Q: The target is Pleckstrin homology domain-containing family A member 8-like.

Target sequence: MEGILFKWTNYISGWQPRWFVLEGGTLSYYDSQEDSWKGCKGSIKISVCEIQVHSSDFTRVDLTIPGEQYFYLRAINAAERQKWLVALGSAKACLTDNRTKREKGKVIALGYSKQV

Starting minibinder: SSEQLIRNALEFYRLVAVAVNQMRQEIREAAEAGDTEKAAEVIREAAELISEASKTFRKIAKMLEELQ

All structures and binding outcomes here are predictions, with no affinity measurements behind them.

What happens when binder Phe12 goes to Tyr and Met63 to Tyr?

A: Predicted binding is greatly reduced. Phe12 lies against target Val86, Gly89, Ser90 and Ala93, and Tyr12 loses Ala93. Tyr63 keeps methionine's contact with target Cys94. The added hydroxyl at 12 may fit this close-packed patch poorly, though either mutation could be responsible.

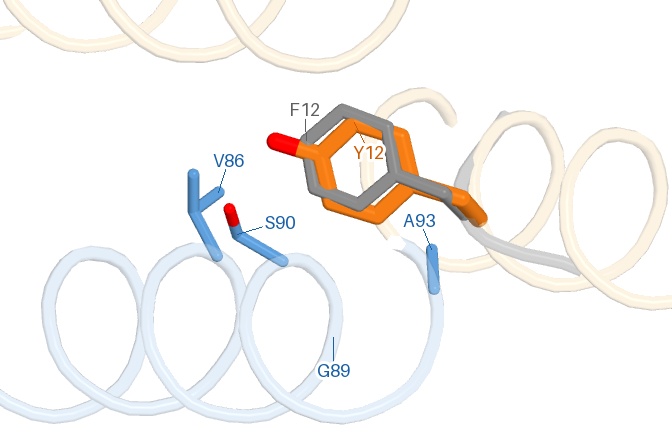
Phe12 to Tyr near target Val86, Gly89, Ser90 and Ala93, with the old side chain gray, the new one orange and target residues blue. These views use one predicted model apiece and draw its polar contacts as dashes; only those that persist from model to model count as bonds in the text.

Q: What about Ala19 to Val with Met23 to Asn?

A: Predicted affinity rises, and this candidate becomes the working design. Ala19 touches only target Gln82, whereas Val19 also reaches Leu85 and Val86 and makes a backbone hydrogen bond with Gln82. Asn23, like methionine, only grazes that glutamine. Valine's added hydrophobic packing probably outweighs a few contacts lost elsewhere.

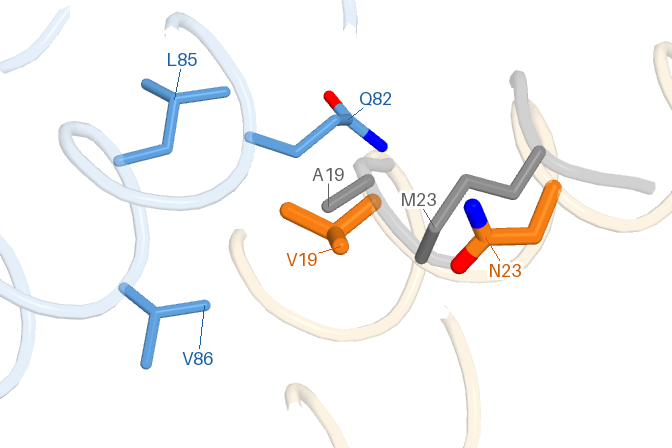
Ala19 to Val and Met23 to Asn, with target Gln82, Leu85 and Val86.

Q: And Glu26 to Asp with Glu45 to Ser?

A: The pair is expected to reduce affinity. The glutamates brush target Ala78 and Ala79 respectively, and their shorter replacements make no lasting contact. Hydrogen bonds from Val19 to target Gln82 and from Gln22 to target Arg81 also disappear, suggesting this end loosens.

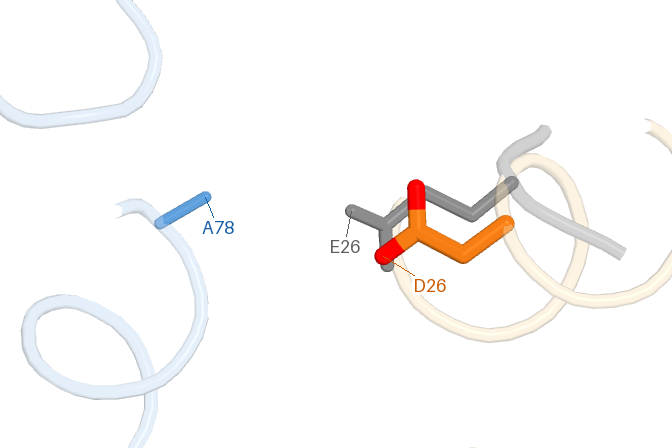
Glu26 to Asp beside target Ala78.

Q: How does a candidate with Asn8 to Arg, Lys38 to Arg and Leu49 to Asp fare?

A: Predicted binding is essentially unchanged, so the working design stays. Arg8 still rests on target Ala93 but lacks asparagine's hydrogen bond to its backbone. Asp49 gives up leucine's packing on target Gln82 and Lys83, and position 38 remains off the interface. The Val19 and Gln22 hydrogen bonds go again, so the contacts don't explain the even result.

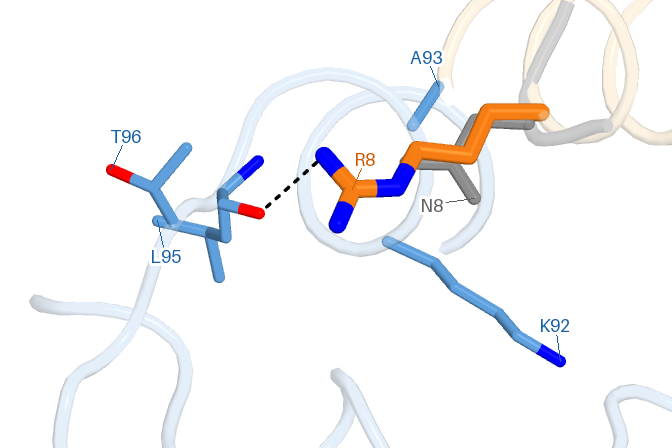
Asn8 to Arg near target Lys92, Ala93, Leu95 and Thr96.

Q: What follows from Val19 to Arg and Met63 to Glu?

A: Predicted affinity falls sharply, and no reliable bound arrangement emerges. Both mutations put charge where nonpolar side chains met the target, Val19 at Leu85 and Val86 and Met63 at Cys94. Burying either charge could be costly.

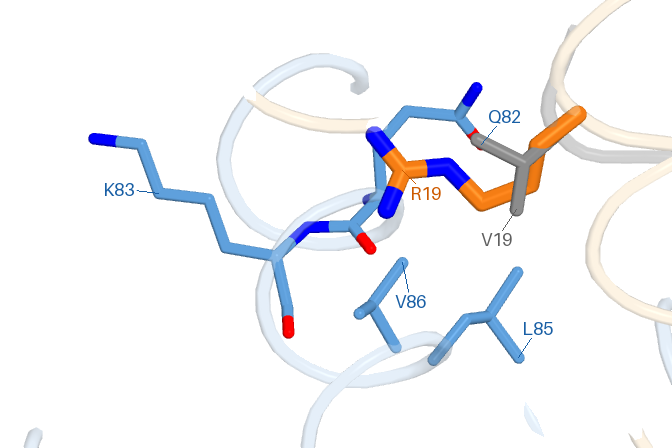
Val19 to Arg, overlaid on the working design's pose, with target Gln82, Lys83, Leu85 and Val86.

Q: And Leu5 to Asp with Met63 to Leu?

A: Predicted affinity holds about level, and neither is kept. Position 5's faint contact moves from target Ala93 to Thr96, and position 63 trades target Cys94 for Thr96. Asn8 and Phe12 lose interactions with target Ala93, and Val18 leaves target Val53. The interface seems to tolerate a small shift.

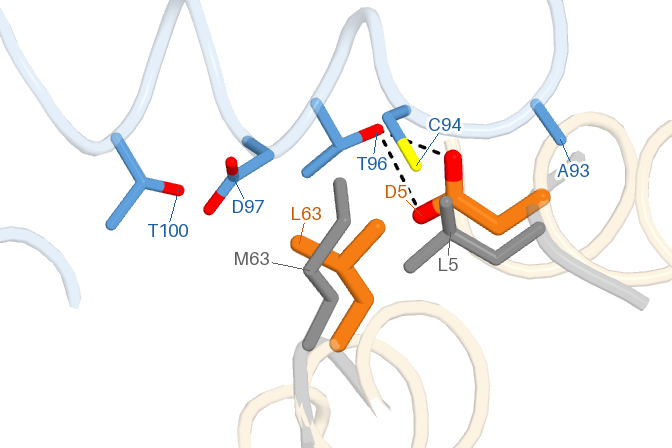
Met63 to Leu and Leu5 to Asp near target Ala93, Cys94 and Thr96, with the old binder overlaid on the new pose.

Q: What do Phe12 to Arg and Val19 to Ala do?

A: They are predicted to weaken binding severely, leaving the binder's placement uncertain. The ring that covered target Gly89, Ser90 and Ala93 becomes a flexible, charged chain, and position 19 shrinks. The starting design docks with Ala19, so suspicion falls more on Arg12.

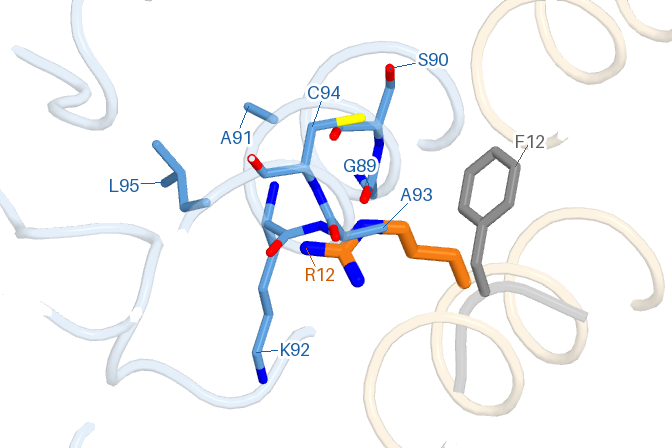
Phe12 to Arg, overlaid on the working design's pose, near target Gly89, Ser90 and Ala93.

Q: What about Asn8 to Arg, Glu26 to Met and Leu49 to Asp?

A: Predicted binding is improved, and all three enter the working design. Where Glu26 only brushed target Ala78, Met26 nestles against Phe58, Ala78 and Gln82. Arg8 swaps the hydrogen bond to target Ala93 for one to Thr96, Asp49 still touches target Gln82, and Asn23 now hydrogen bonds to it. The mutations at 8 and 49 were neutral alongside Lys38 to Arg, which points to methionine's flexible, nonpolar chain as the likely gain.

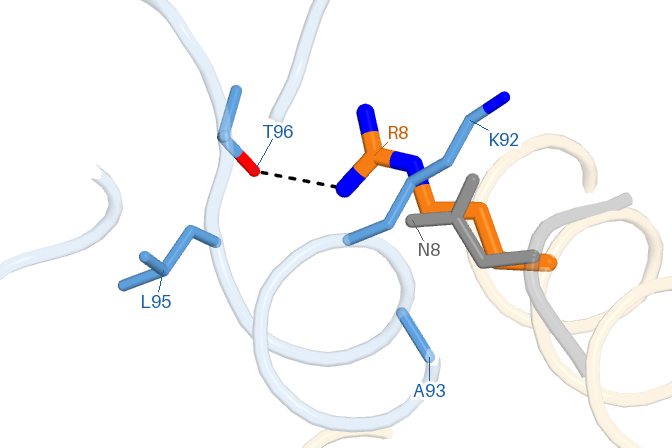
Asn8 to Arg alongside target Lys92, Ala93, Leu95 and Thr96.

Q: How about Leu15 to Arg with Thr56 to His?

A: A large drop in affinity is predicted, with no dependable docking. Leu15 sat against target Leu85, a hydrophobic partner ill suited to a charge. Thr56 both touched and hydrogen bonded to target Ser90, which histidine may not reproduce.

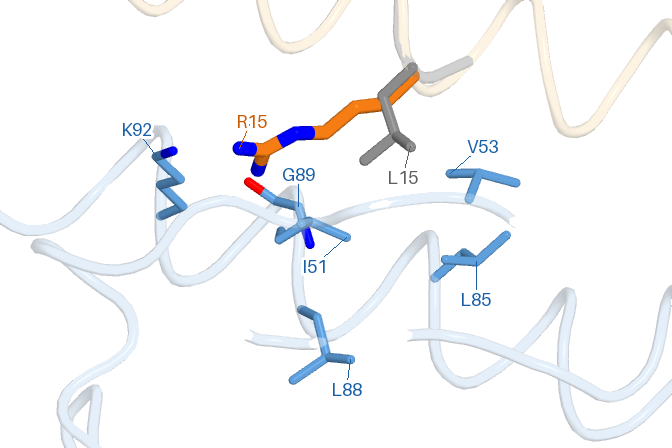
Leu15 to Arg, overlaid on the working design's pose, near target Ile51, Val53 and Leu85.

Q: And Phe12 to Asn, Gln22 to Trp and Thr56 to Gln?

A: Predicted binding is drastically reduced, and the complex has no trustworthy pose. Gln22 lay on target Phe58 while hydrogen bonding to Arg81 and the His54 backbone, a dual role tryptophan is unlikely to fill. The Phe12 ring and Thr56 hydroxyl go too, so the cause can't be singled out.

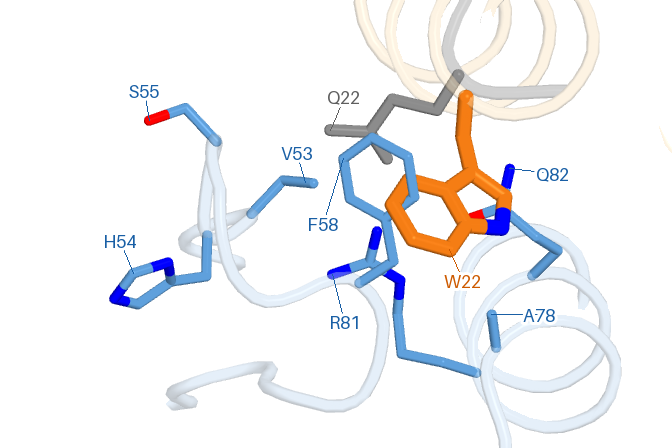
Gln22 to Trp, overlaid on the working design's pose, near target His54, Phe58 and Arg81.

Q: What comes of Asp49 to Gln and Thr56 to Trp?

A: Predicted affinity falls. Gln49 stays on target Gln82, and Trp56 keeps the hydrogen bond to target Ser90 while adding Cys94. Despite other new contacts, Val19 loses target Val86 and Lys59 loses target Cys94. The bulky ring may displace its neighbors.

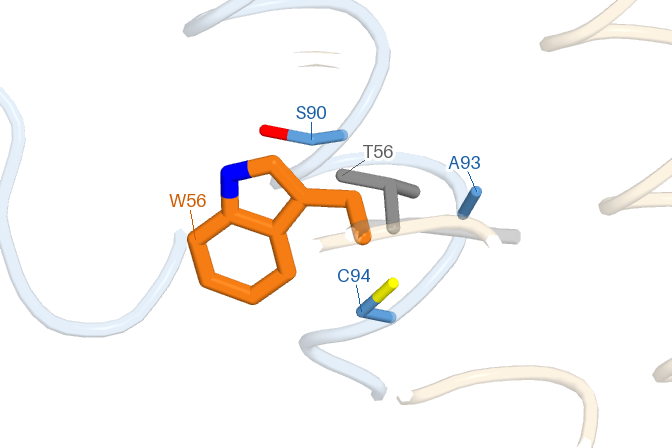
Thr56 to Trp with target Ser90, Ala93 and Cys94.

Q: And Phe12 to Val, Leu15 to Arg and Gln22 to Leu?

A: Binding is predicted to weaken greatly, with no convincing complex. Valine offers less surface to target Gly89 and Ala93, arginine brings charge toward target Leu85, and leucine cannot make glutamine's side-chain hydrogen bonds. Any of these could contribute.

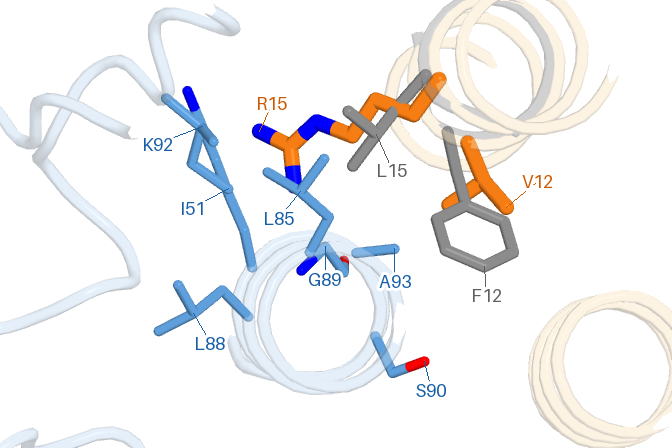
Leu15 to Arg and Phe12 to Val, overlaid on the working design's pose, near target Leu85, Gly89 and Ala93.

Q: What about Val19 to Gln with Met26 to Phe?

A: These are expected to reduce affinity substantially. Gln19 loses target Leu85 and the backbone hydrogen bond with Gln82. Phe26 meets target Ala78 and Ala79 but leaves Phe58 and Gln82. Gln22 and Gln25 also leave target Phe58, so that corner appears to open.

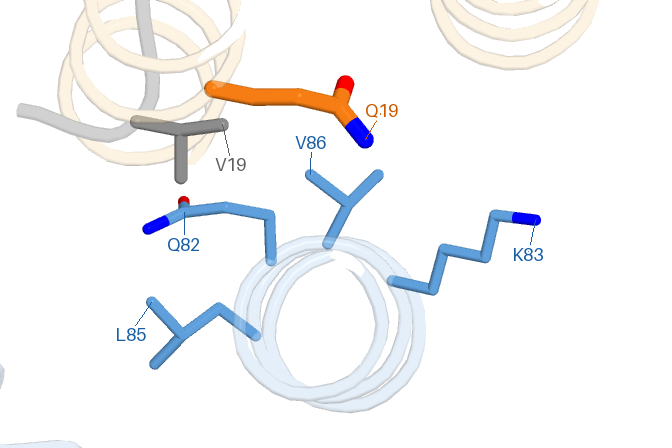
Val19 to Gln among target Gln82, Lys83, Leu85 and Val86.

Q: How do Gln22 to His, Glu45 to Ile and Asp49 to Met fare?

A: Predicted affinity falls a long way. His22 retains target Phe58 but neither hydrogen bond, to His54 or Arg81. Ile45 gains a backbone hydrogen bond with target Gln82, which Met49 still touches, while Val19 loses target Val86. Glutamine's missing bonds are a plausible cause.

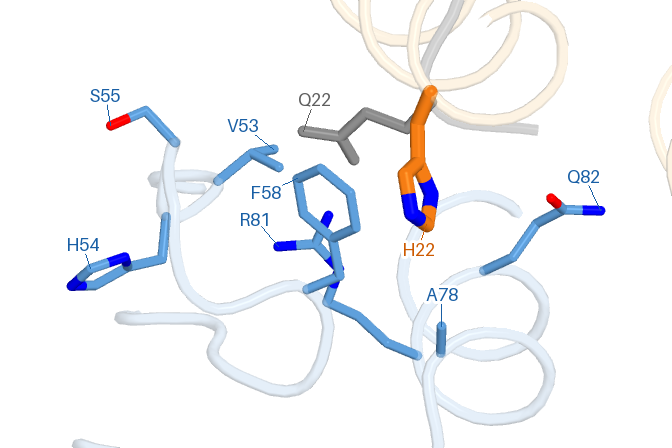
Gln22 to His near target His54, Phe58 and Arg81.

Q: And Phe12 to Gly with Met63 to Gln?

A: Predicted binding is much reduced. Without a side chain, position 12 only skims target Gly89 and Lys92, and position 63 moves from target Cys94 to Leu95. Arg8 finds new backbone partners, but Leu15 loses target Leu85 and Met26 loses target Phe58. Removing the ring may unseat the helix, which glycine also tends to destabilize.

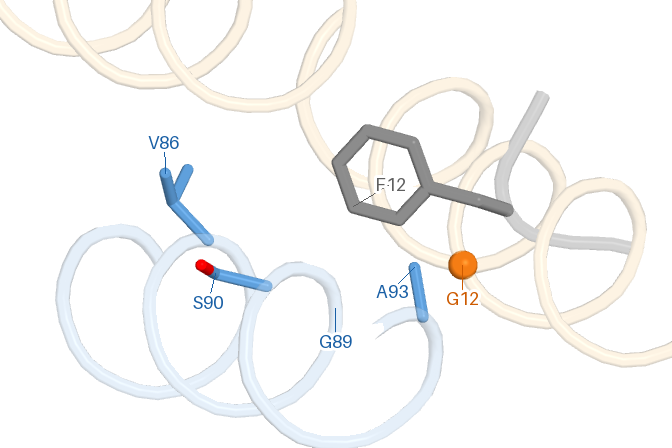
Phe12 to Gly facing target Val86, Gly89, Ser90 and Ala93.

Q: What do Arg8 to Tyr and Leu15 to Phe give?

A: Predicted affinity drops steeply, and no pose is credible. Arg8 had touched target Ala93 and hydrogen bonded to Thr96, while Leu15 met target Leu85. Phenylalanine is hydrophobic too, so shape may matter at 15, unless Tyr8 is responsible.

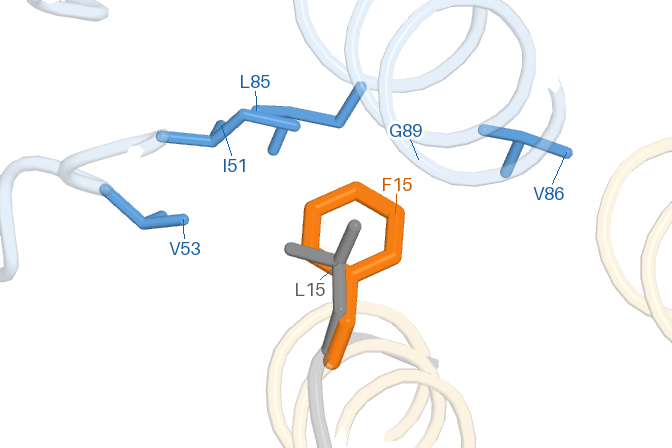
Leu15 to Phe, overlaid on the working design's pose, near target Ile51, Val53 and Leu85.

Q: How about Val18 to Thr with Ile60 to Leu?

A: This candidate is expected to enhance affinity and becomes the working design. Thr18, similar in shape to valine, stays on target Val53. Leu60 settles against target Ala93 and Cys94, which isoleucine hardly reached, and Glu45 gains target Ala79. Leucine's branching farther from the backbone may fit better, though neither mutation is tested alone.

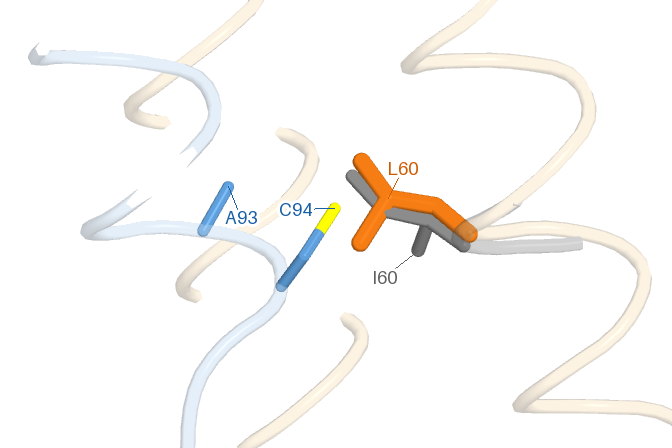
Ile60 to Leu beside target Ala93 and Cys94.

Q: And Gln22 to Trp with binder Ala53 to Ile?

A: A major loss of binding is predicted. Trp22 spreads over target Phe58, Ala78, Ala79 and Gln82 but forfeits the hydrogen bonds to His54 and Arg81. Ile53 presses on target Val86, which alanine only grazed. Val19 and Asn23 lose their hydrogen bonds with target Gln82, so added bulk apparently cannot replace the polar network.

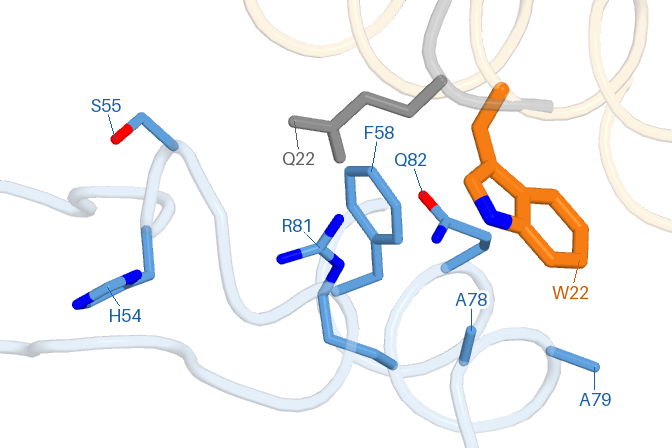
Gln22 to Trp near target His54, Phe58, Ala78, Arg81 and Gln82.

Q: What about Glu11 to Asp, Val19 to Ala and Asp49 to Leu?

A: Predicted binding is reduced. Asp11 loses a faint contact with target Lys92. Ala19 keeps the backbone hydrogen bond but gives up packing against target Gln82, Leu85 and Val86. Leu49 meets target Val86 more firmly than aspartate did, yet seemingly cannot compensate.

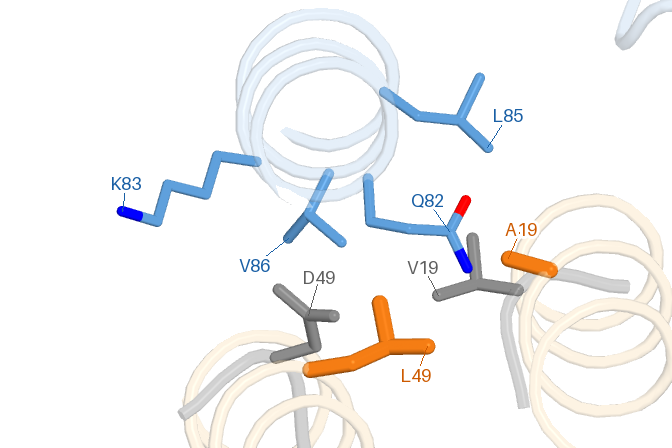
Val19 to Ala and Asp49 to Leu, with target Gln82, Lys83, Leu85 and Val86.

Q: Which design comes out best?

A: The working design, with Asn8 to Arg, Val18 to Thr, Ala19 to Val, Met23 to Asn, Glu26 to Met, Leu49 to Asp and Ile60 to Leu. Its interface is modelled confidently, and its predicted binding is far stronger than the starting design's.

Final sequence: SSEQLIRRALEFYRLVATVVNQNRQMIREAAEAGDTEKAAEVIREAAEDISEASKTFRKLAKMLEELQ

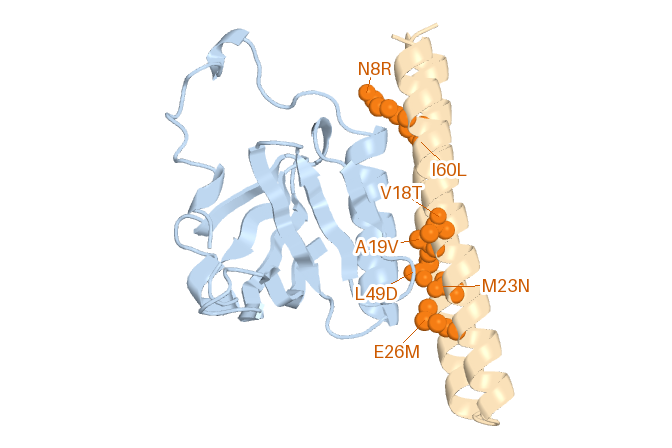
The final complex, with the target pale blue, the binder pale orange and side chains that differ from the start as orange spheres.

Q: What does this target want from a binder?

A: The predictions favor closely fitted nonpolar side chains along the binder's first helix: Phe12 over target Gly89, Ser90 and Ala93, leucine at 15, Val19 against target Leu85 and Val86, and Met26 by target Phe58 and Ala78. They also favor polar partners, with Gln22 bonding to target His54 and Arg81, and Asn23 to target Gln82. On the second helix, compact Thr56 suits target Ser90 and Leu60 suits target Ala93 and Cys94.

They disfavor replacing Phe12 or Gln22, charge or an aromatic ring at 15, a smaller or polar residue at 19, and bulk at 56. Because mutations always come in groups, these preferences are inferred, but candidates that add bulk while sacrificing established contacts are repeatedly predicted to bind more weakly.